The target is a peroxiredoxin from the Terrabacteria group of bacteria, possibly a single domain of the full protein. The site on it spans several strands, the neighbouring helices and a glycine-rich loop, and mixes hydrophobic side chains with acidic ones.

Target sequence: MTGKAVISLTTGLEDPERVTVAFLVAVGAAEEGRPTLMFLTKEAVRLVVPGTATGTACTGCPPLETLMKRYRAAGGTYLACPICVDAKGLDGTGFIDGAEVGGTVPMWRWIGDEGATTFSY

The binder is an antibody Fv with this starting sequence: VH: DVQLVESGGGLVQPGGSRKLSCSASGFTLSYSRMHWVRQAPEKGLEWVAYINRNDGNIYYADTVKGRFTISRDDPKNTLFLQMTSLRSEDTAMYYCVRAAIKYDYILFDFWGQGTTLTVSS VL: DIVMTQATSSVPVTPGESVSISCRSSKSIKKGILGSKLYWFLQRPGQSPQLLIYRASNRYSGVPDRFSGSGSGTAFTLTISRLEAEDVGVYYCMQQEEYPLTFGAGTKLELK

Modelled complex:
């Protein structure tokens, strides 16, 4: 099995270009057959609220919603940090498919003993 | 130490109204996810209502929707359940329940002692 | 609504034995990467419910390791090894996959 990948994303749509780059990396990992997890903190937790990505495309970028659909189709998943979810007034109910509320402990359990290649945005 | 103390139960006639209270101490109630759960005499547990922190999302069980209203008074650190059009089926012990972050999960970690509502003619 | 079924309503038990309690859901409780949103509670006589197991298989703080949870999809099990007298009470499963949150009807453990 190809090794795992974790993409840590702290930025939301206040910087759509950074978000788009993070998803380009995540899609690349997932489509290459890597088990891939996006760990979302701060404003990034909003990205898994349905409709949030709709209409987002930075200049010269693919549409974010398209990247997110590719990511999920390739088996990509998300964890949204519960402290950040609470701070934003969200409860995780109705998050997009493949997204769950979970913090660093469940993330490290997912990584396990085999490790993961990690990227931070 | 965390405490949740429910009050306001008692005997009420069918079609009547009652407001239950849950006083919280040891934590800030508005920063927590709060639920009402009830237990009819010699029966199981039934989830009733939920209010997210900061008045985000509110959900109700179908059995109470339109008749019950969950709310809170942040200065008083108190959760409420306003009940109207009461039926005999609403006879139960009513528990105030906190869901908090533990081990980076959101867990039902504390239940109050309960207050008994009896709906009888 | 997801219906949670605990087919056994009561189990007479003797201290020292192992016992398993089943919980089935009418719809798959997705496992995801964190385990199924399936929780077990114990309500001892005269007390409020207390959390035992979260996400199908994780013990809550202070819960003895004789308690274990397992299962996925639509079938879940709570196992108590070397049962102690204080383990009597009613055990409830609950799903948090979707609203409304729903509990099983409970399985009572009582001394023979």
């Amino acid at each position: 099995m190809t090794g795992k990948a974790v993409i840590s994303l702290t930025t939301g749509l206040e910087d759509p270009e950074r978000v788009t780059v993070a998803f380009l990396v995540a899609v690349g990992a997932a489509e290459e057959g890597r088990p891939t997890l996006m760990f979302l903190t701060k404003e990034a937790v909003r990205l898994v609220v349905p409709g949030t990505a709709t209409g987002t495309a930075c200049t010269g970028c693919p549409p974010l919603e398209t990247l997110m659909k590719r990511y999920r189709a390739a088996g990509g998943t998300y964890l949204a940090c519960p402290i950040c979810v609470d701070a934003k007034g969200l409860d995780g109910t109705g998050f997009i498919d493949g997204a769950e509320v979970g913090g660093t402990v469940p993330m490290w359990r997912w990584i396990g003993d085999e490790g993961a290649t990690t990227f931070s945005y | 130490d965390v405490q949740l103390v429910e009050s306001g139960g008692g005997l009420v006639q069918p079609g009547g109204s009652r407001k239950l209270s849950c006083s919280a101490s040891g934590f800030t109630l508005s920063y927590s996810r709060m639920h009402w759960v009830r237990q009819a005499p010699e029966k199981g547990l039934e989830w009733v209502a939920y209010i997210n922190r900061n008045d985000g999302n509110i959900y109700y069980a179908d059995t109470v929707k339109g008749r019950f209203t969950i709310s809170r008074d942040d200065p008083k650190n108190t959760l409420f359940l306003q009940m109207t059009s009461l039926r005999s089926e609403d006879t139960a012990m009513y528990y105030c329940v906190r869901a908090a972050i533990k081990y980076d999960y959101i867990l039902f970690d504390f239940w109050g002692q309960g207050t008994t509502l009896t709906v009888s003619s | 609504d997801i219906v949670m079924t605990q087919a056994t309503s009561s189990v007479p038990v003797t201290p020292g034995e192992s016992v398993s309690i089943s919980c089935r859901s009418s719809k798959s409780i997705k496992k995801g990467i964190l385990g199924s949103k399936l929780y077990w509670f114990l309500q001892r006589p005269g007390q409020s419910p207390q959390l035992l197991i979260y996400r199908a298989s994780n013990r809550y703080s202070g819960v003895p390791d004789r308690f274990s949870g397992s299962g996925s999809g639509t079938a879940f099990t709570l196992t108590i090894s070397r049962l102690e007298a204080e383990d009597v009470g009613v055990y409830y499963c609950m799903q948090q996959e979707e609203y409304p949150l729903t509990f099983g009807a409970g399985t009572k453990l009582e001394l023979k």

All structures and outcomes described here are computed, so they are plausible predictions that no measurement has verified. Numbering runs sequentially along each chain. Binder residues are marked VH or VL, and unmarked residues belong to the target.

In the starting design, which is the first lead, VH R33 and VH R53 form salt bridges with the target's helical D86, while VH Y50 and VH N52 meet the loop from G89 to D91. CDR-H3 covers P82, I83 and much of the stretch from V101 to P106. In CDR-L1, VL I33 and VL L34 lie against L79 and its neighbours, and nearby VL K30 pairs with D97 and VL R55 with E100.

The VH I106Y + VL G32Y variant is predicted to engage the target less strongly than the current lead. In the lead, VH I106 of CDR-H3 rests against P82 and V101, and VL G32 of CDR-L1 only grazes E100. The variant cannot be placed reliably on the target. A tyrosine ring may be too large for the isoleucine's space, but this design alone cannot separate the two swaps.

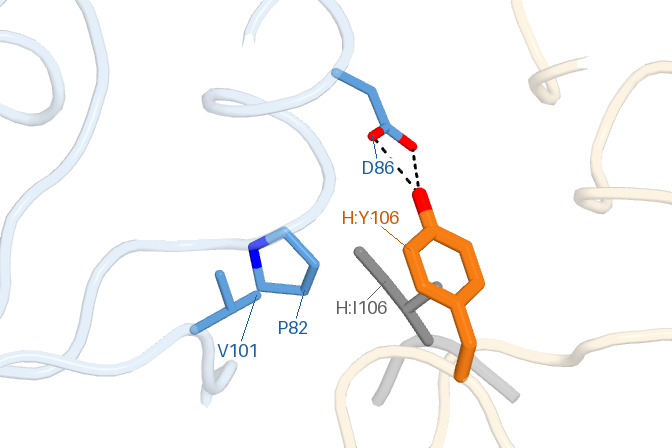
VH I106Y beside P82, D86 and V101, with the old side chain gray, the new one orange and target residues blue. Only one of the repeated predictions is pictured each time, with dashes for its possible hydrogen bonds; the text follows the consensus of the predictions, so the two can differ.

With only VL G32Y in place, the modelled binder appears to match the current lead, and the swap is not kept. The ring now lies against E100. Elsewhere, VH N54 gains contact with G89, while VH N52 loses its hydrogen bond to the L90 backbone. Since this tyrosine is tolerated alone, VH I106Y is the likely cause of the previous loss.

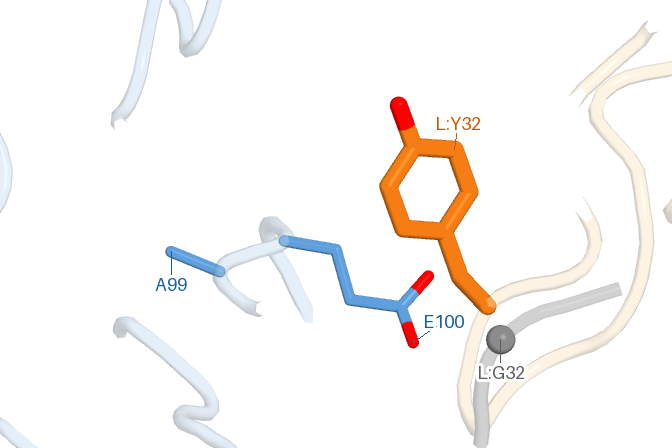
VL G32Y beside target A99 and E100.

The swap VH Y50F seems not to matter for predicted binding, so the lead stands. This CDR-H2 tyrosine touches D91, whereas phenylalanine, lacking the hydroxyl, makes no lasting contact. VH Y59 comes against D91 instead, which may make up the difference.

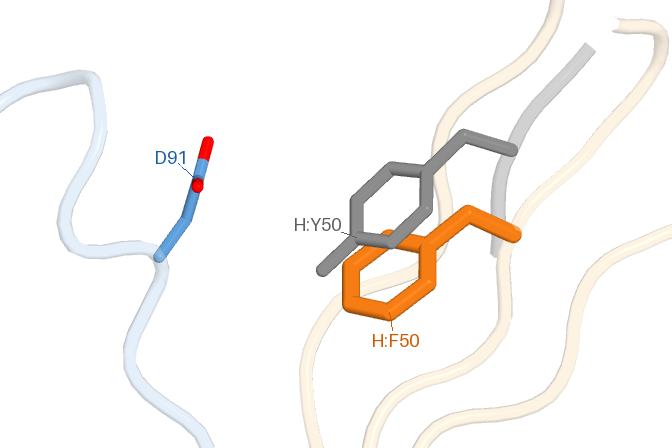
VH Y50F beside target D91.

The VH R53Y variant is expected to bind less strongly than the current lead. The CDR-H2 arginine both leans on D86 and forms a salt bridge with it, and the variant has no dependable pose. Tyrosine offers bulk without positive charge, so it is probably a poorer partner for this carboxylate.

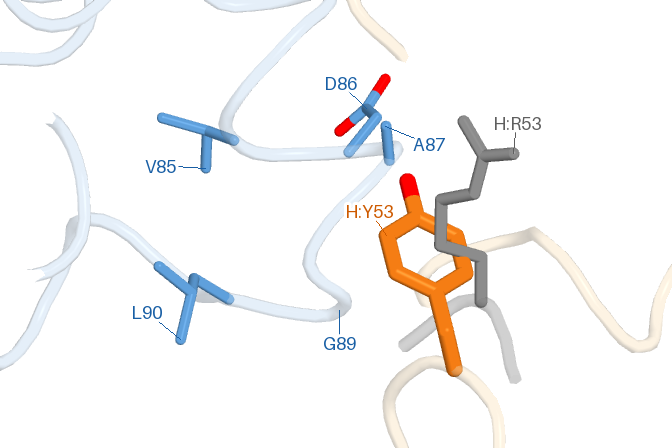
VH R53Y with target V85, D86, A87, G89 and L90.

With VH N52T in place, the binder is predicted to underperform the current lead. The CDR-H2 asparagine hydrogen-bonds to the backbone of G89 and L90. Threonine is also polar, but it is shorter and branches close to the main chain, so it may not reach that loop. The variant's placement is too uncertain to confirm this.

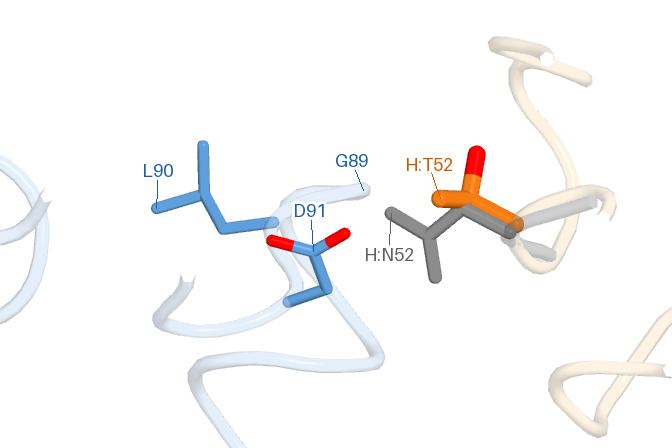
VH N52T, laid onto the earlier design's pose, with target G89, L90 and D91.

VL G32R seems to hurt computed binding. The glycine lies just within reach of E100, so an arginine might look like a natural partner for the acid, yet no well-defined complex emerges. The loop already carries VL K30 and VL K31, and a third consecutive positive charge may be unfavourable.

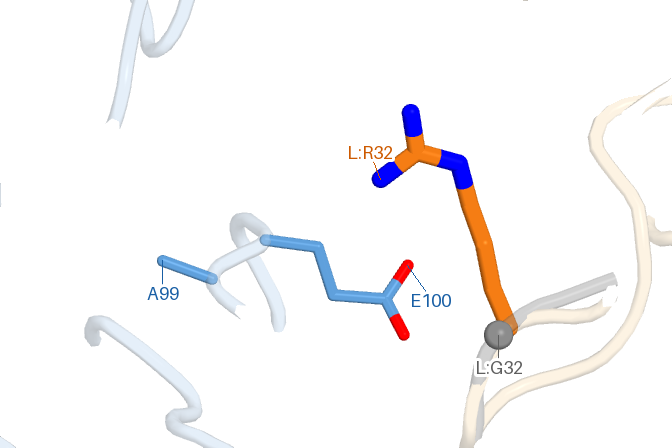
VL G32R beside target A99 and E100.

The VL G32L variant is predicted to engage the target more strongly than the current lead, and it becomes the new lead. Where glycine hardly meets the target, leucine sits against G98 and E100. It plausibly covers this surface without adding charge. Size alone is not the explanation, since tyrosine brings no gain in the same background.

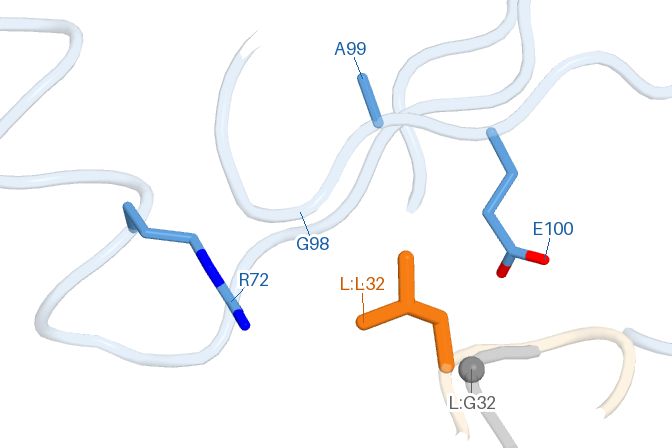
VL G32L with target R72, G98, A99 and E100.

With VL K31A + VL L32Y in place, the modelled binder appears to outbind the current lead, and both swaps are carried forward. VL K31 has no stable contact, and its replacement only brushes E100. VL Y32 keeps the leucine's contacts, extends to R72 and D97, and hydrogen-bonds to D97 and, through its backbone, to E100. Elsewhere, VH R53 loses a hydrogen bond to the D86 backbone.

This design differs from the earlier VL G32Y design only at VL position 31. The tyrosine's value therefore seems to depend on its neighbour, perhaps because removing the lysine lets the loop settle closer to the positively charged R72.

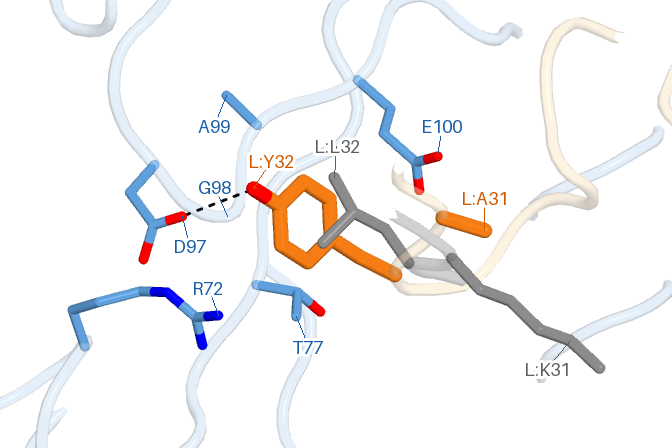
VL K31A + VL L32Y with target R72, T77, D97, G98 and E100.

VH Y103Q + VL I33K seems to hurt predicted binding severely. VH Y103 of CDR-H3 only skims V105 and P106, but VL I33 nestles among L37, T77, L79 and W110, with its backbone bonded to E100. The variant finds no reliable pose. A charge in that largely hydrophobic patch is the likelier cause, although neither swap is tested alone.

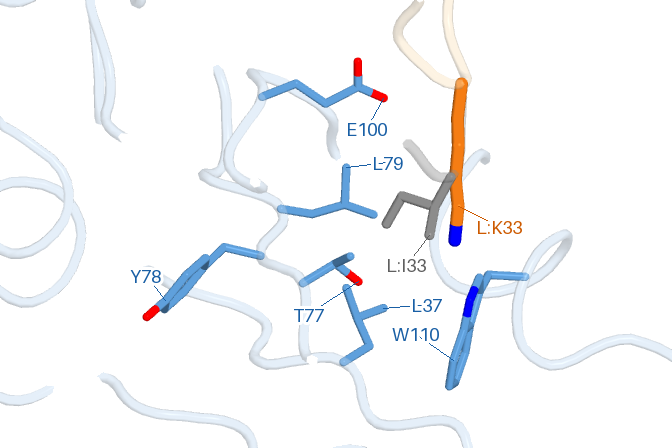
VL I33K with target L37, T77, L79, E100 and W110.

The VH D104T + VL Y32K variant is expected to bind far less strongly than the current lead. VH D104 hydrogen-bonds to G103, T104 and V105 at the start of a helix, where exposed backbone amides typically welcome a carboxylate. Threonine removes that charge, while lysine replaces the ring that spans R72, D97, G98 and E100. No trustworthy complex results, and either swap or both could be responsible.

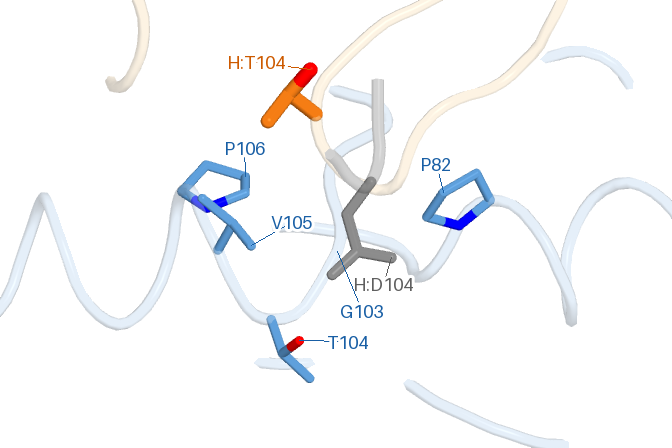
VH D104T with target P82 and G103 through P106.

With VH R33S + VL I33E in place, the binder is predicted to fall far below the current lead. The first swap removes a CDR-H1 arginine that pairs with D86 and touches D91. The second puts an acid where isoleucine meets the patch around L79. Both are plausible liabilities, and the variant cannot be positioned with confidence.

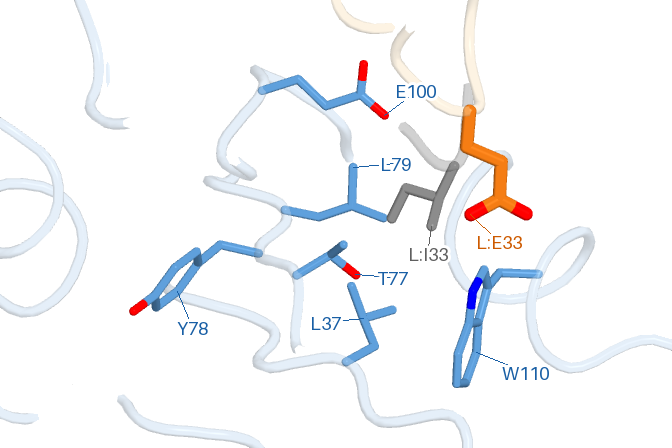
VL I33E, from the paired swap, with target L37, T77, L79 and W110.

VL I33E alone also seems to do great harm to computed binding. The isoleucine's fit against L37, T77, L79 and W110 again gives way to an uncertain pose. A carboxylate is costly to bury, and this one would also lie near the acidic E100. This swap is enough for a large loss, which leaves the effect of VH R33S unknown.

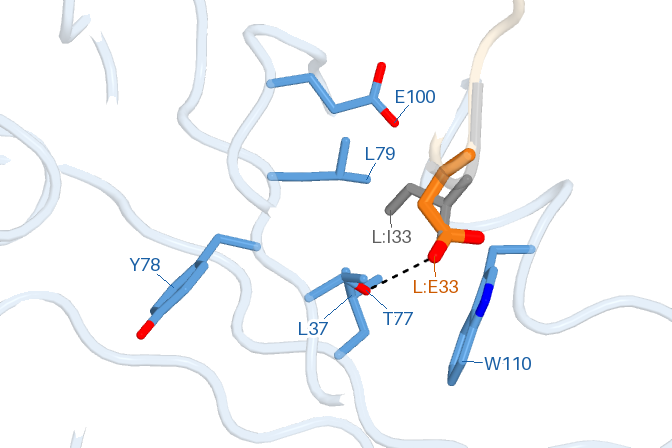
VL I33E alone with target L37, T77, L79, E100 and W110.

The VH N52Y variant is predicted to engage the target about as strongly as the current lead, and is not kept. In this lead the asparagine has only marginal contact with L90 and D91. Tyrosine lies against D86, G89 and L90 and hydrogen-bonds to D86. VH R53 and VH I101 also gain contacts with D86, and VH D104 with P106, but VH D104 loses a hydrogen bond to T104 and VH I106 leaves P82. These gains and losses may cancel.

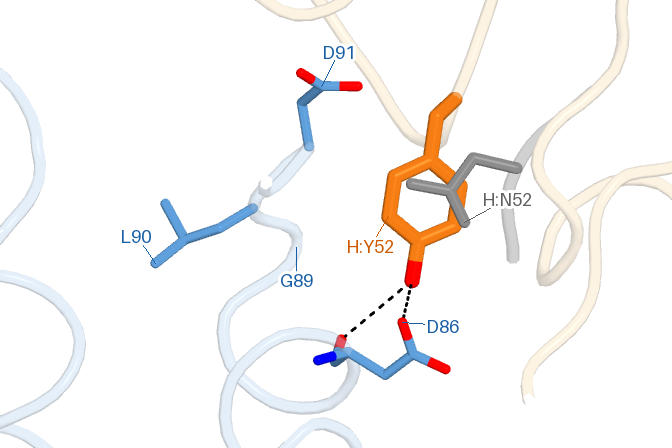
VH N52Y with target D86, G89, L90 and D91.

With VH R53K + VH Y105Q in place, the modelled binder appears to outbind the current lead, and both swaps are adopted. By this stage VH R53 touches D86 without its original salt bridge, and lysine restores the pairing. In CDR-H3, glutamine trades the tyrosine's contact with P106 for a hydrogen bond to the V101 backbone. VH I101 gains contact with D86 and VH D104 with P82, although the aspartate gives up hydrogen bonds to G103, T104 and V105. Either new polar contact could help, so the credit stays with the pair.

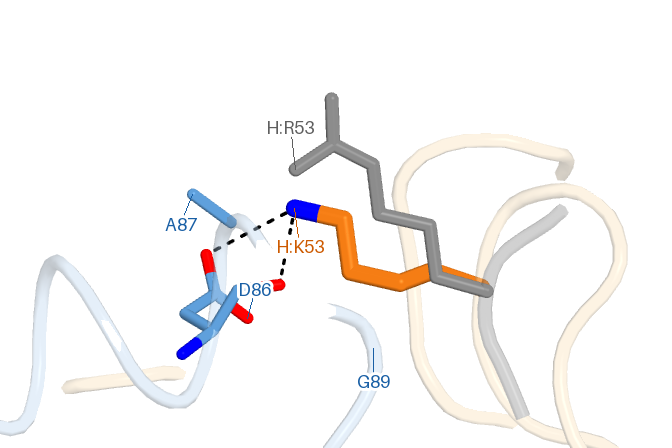
VH R53K, with the old binder laid onto the new pose, beside target D86, A87 and G89.

VL R55I seems to help predicted binding, and it joins the lead. The CDR-L2 arginine forms a salt bridge with E100, whereas isoleucine has no persistent target contact. The salt bridge from VL K30 to D97 also goes, as does the packing of VL Y32 against E100. Across the interface, VH Y50 comes against D91, and VH N52 and VH N57 hydrogen-bond to it. The local contacts do not explain the gain, though the Fv may be shifting toward D91.

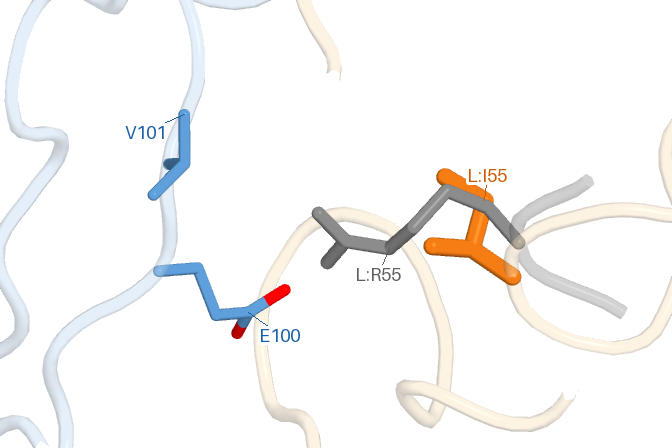
VL R55I beside target E100 and V101.

The VL Y32F variant is expected to bind less strongly than the current lead. Phenylalanine still lies against R72 and G98, also touches D97 and E100, and keeps the backbone bond to E100, but the tyrosine's hydrogen bonds to R72 and D97 disappear. VL I33 and VL G35 each lose a contact with E100, although VL K30 regains its salt bridge. In this background, the hydroxyl apparently helps to seat the loop.

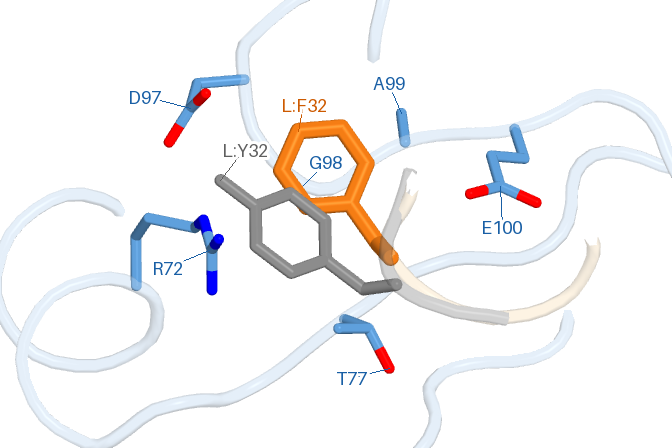
VL Y32F with target R72, T77, D97, G98 and E100.

With VL Y60F in place, the binder is predicted to match the current lead, which stays unchanged. Neither ring at this CDR-L2 position makes sustained contact with the target, so this hydroxyl probably has little to contribute.

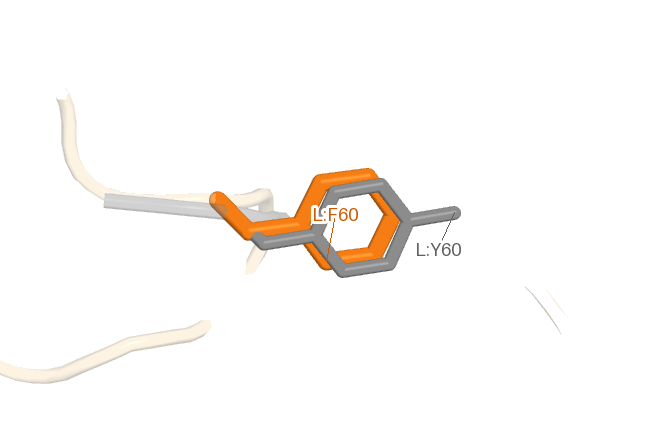
VL Y60F, with no target residue close enough to be drawn.

The best design overall is VH R53K + VH Y105Q + VL K31A + VL G32Y + VL R55I. It is predicted to bind far better than the starting design, and its interface is modelled with confidence.

Final sequence: VH: DVQLVESGGGLVQPGGSRKLSCSASGFTLSYSRMHWVRQAPEKGLEWVAYINKNDGNIYYADTVKGRFTISRDDPKNTLFLQMTSLRSEDTAMYYCVRAAIKYDQILFDFWGQGTTLTVSS VL: DIVMTQATSSVPVTPGESVSISCRSSKSIKAYILGSKLYWFLQRPGQSPQLLIYIASNRYSGVPDRFSGSGSGTAFTLTISRLEAEDVGVYYCMQQEEYPLTFGAGTKLELK

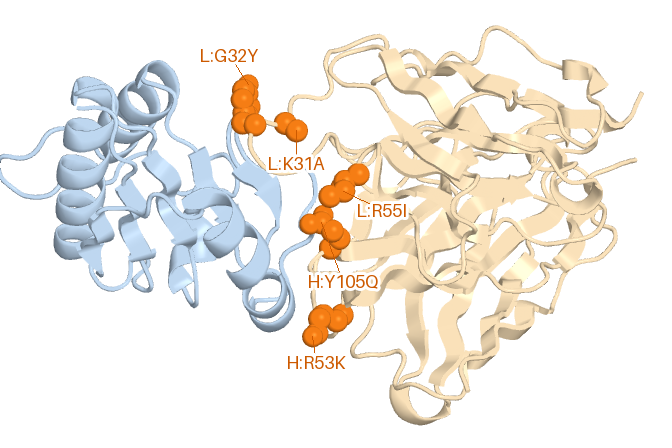
The whole final complex, with the target pale blue, the binder pale orange and side chains that differ from the start as orange spheres.

Against this target, the predictions favour a CDR-L1 that lies along the strand at E100 and bonds to it through the backbone. VL position 33 needs a hydrophobic side chain such as isoleucine against T77 and L79, supported by VL L34. VL position 32 does best as a tyrosine reaching R72 and D97, with alanine before it, and VL position 55 does better as isoleucine than as a salt-bridging arginine. In VH, the favoured design presents positive charges at positions 33 and 53 to D86, and hydrogen-bonding side chains at positions 50, 52, 57 and 59 to D91. VH I101 and VH D104 rest on P82, while VH Q105 meets the V101 backbone.

The predictions argue most strongly against charge at VL position 33, with the clearest evidence for glutamate. They also disfavour arginine or loss of the hydroxyl at VL position 32, threonine at VH position 52, and tyrosine at VH position 53 and probably VH position 106.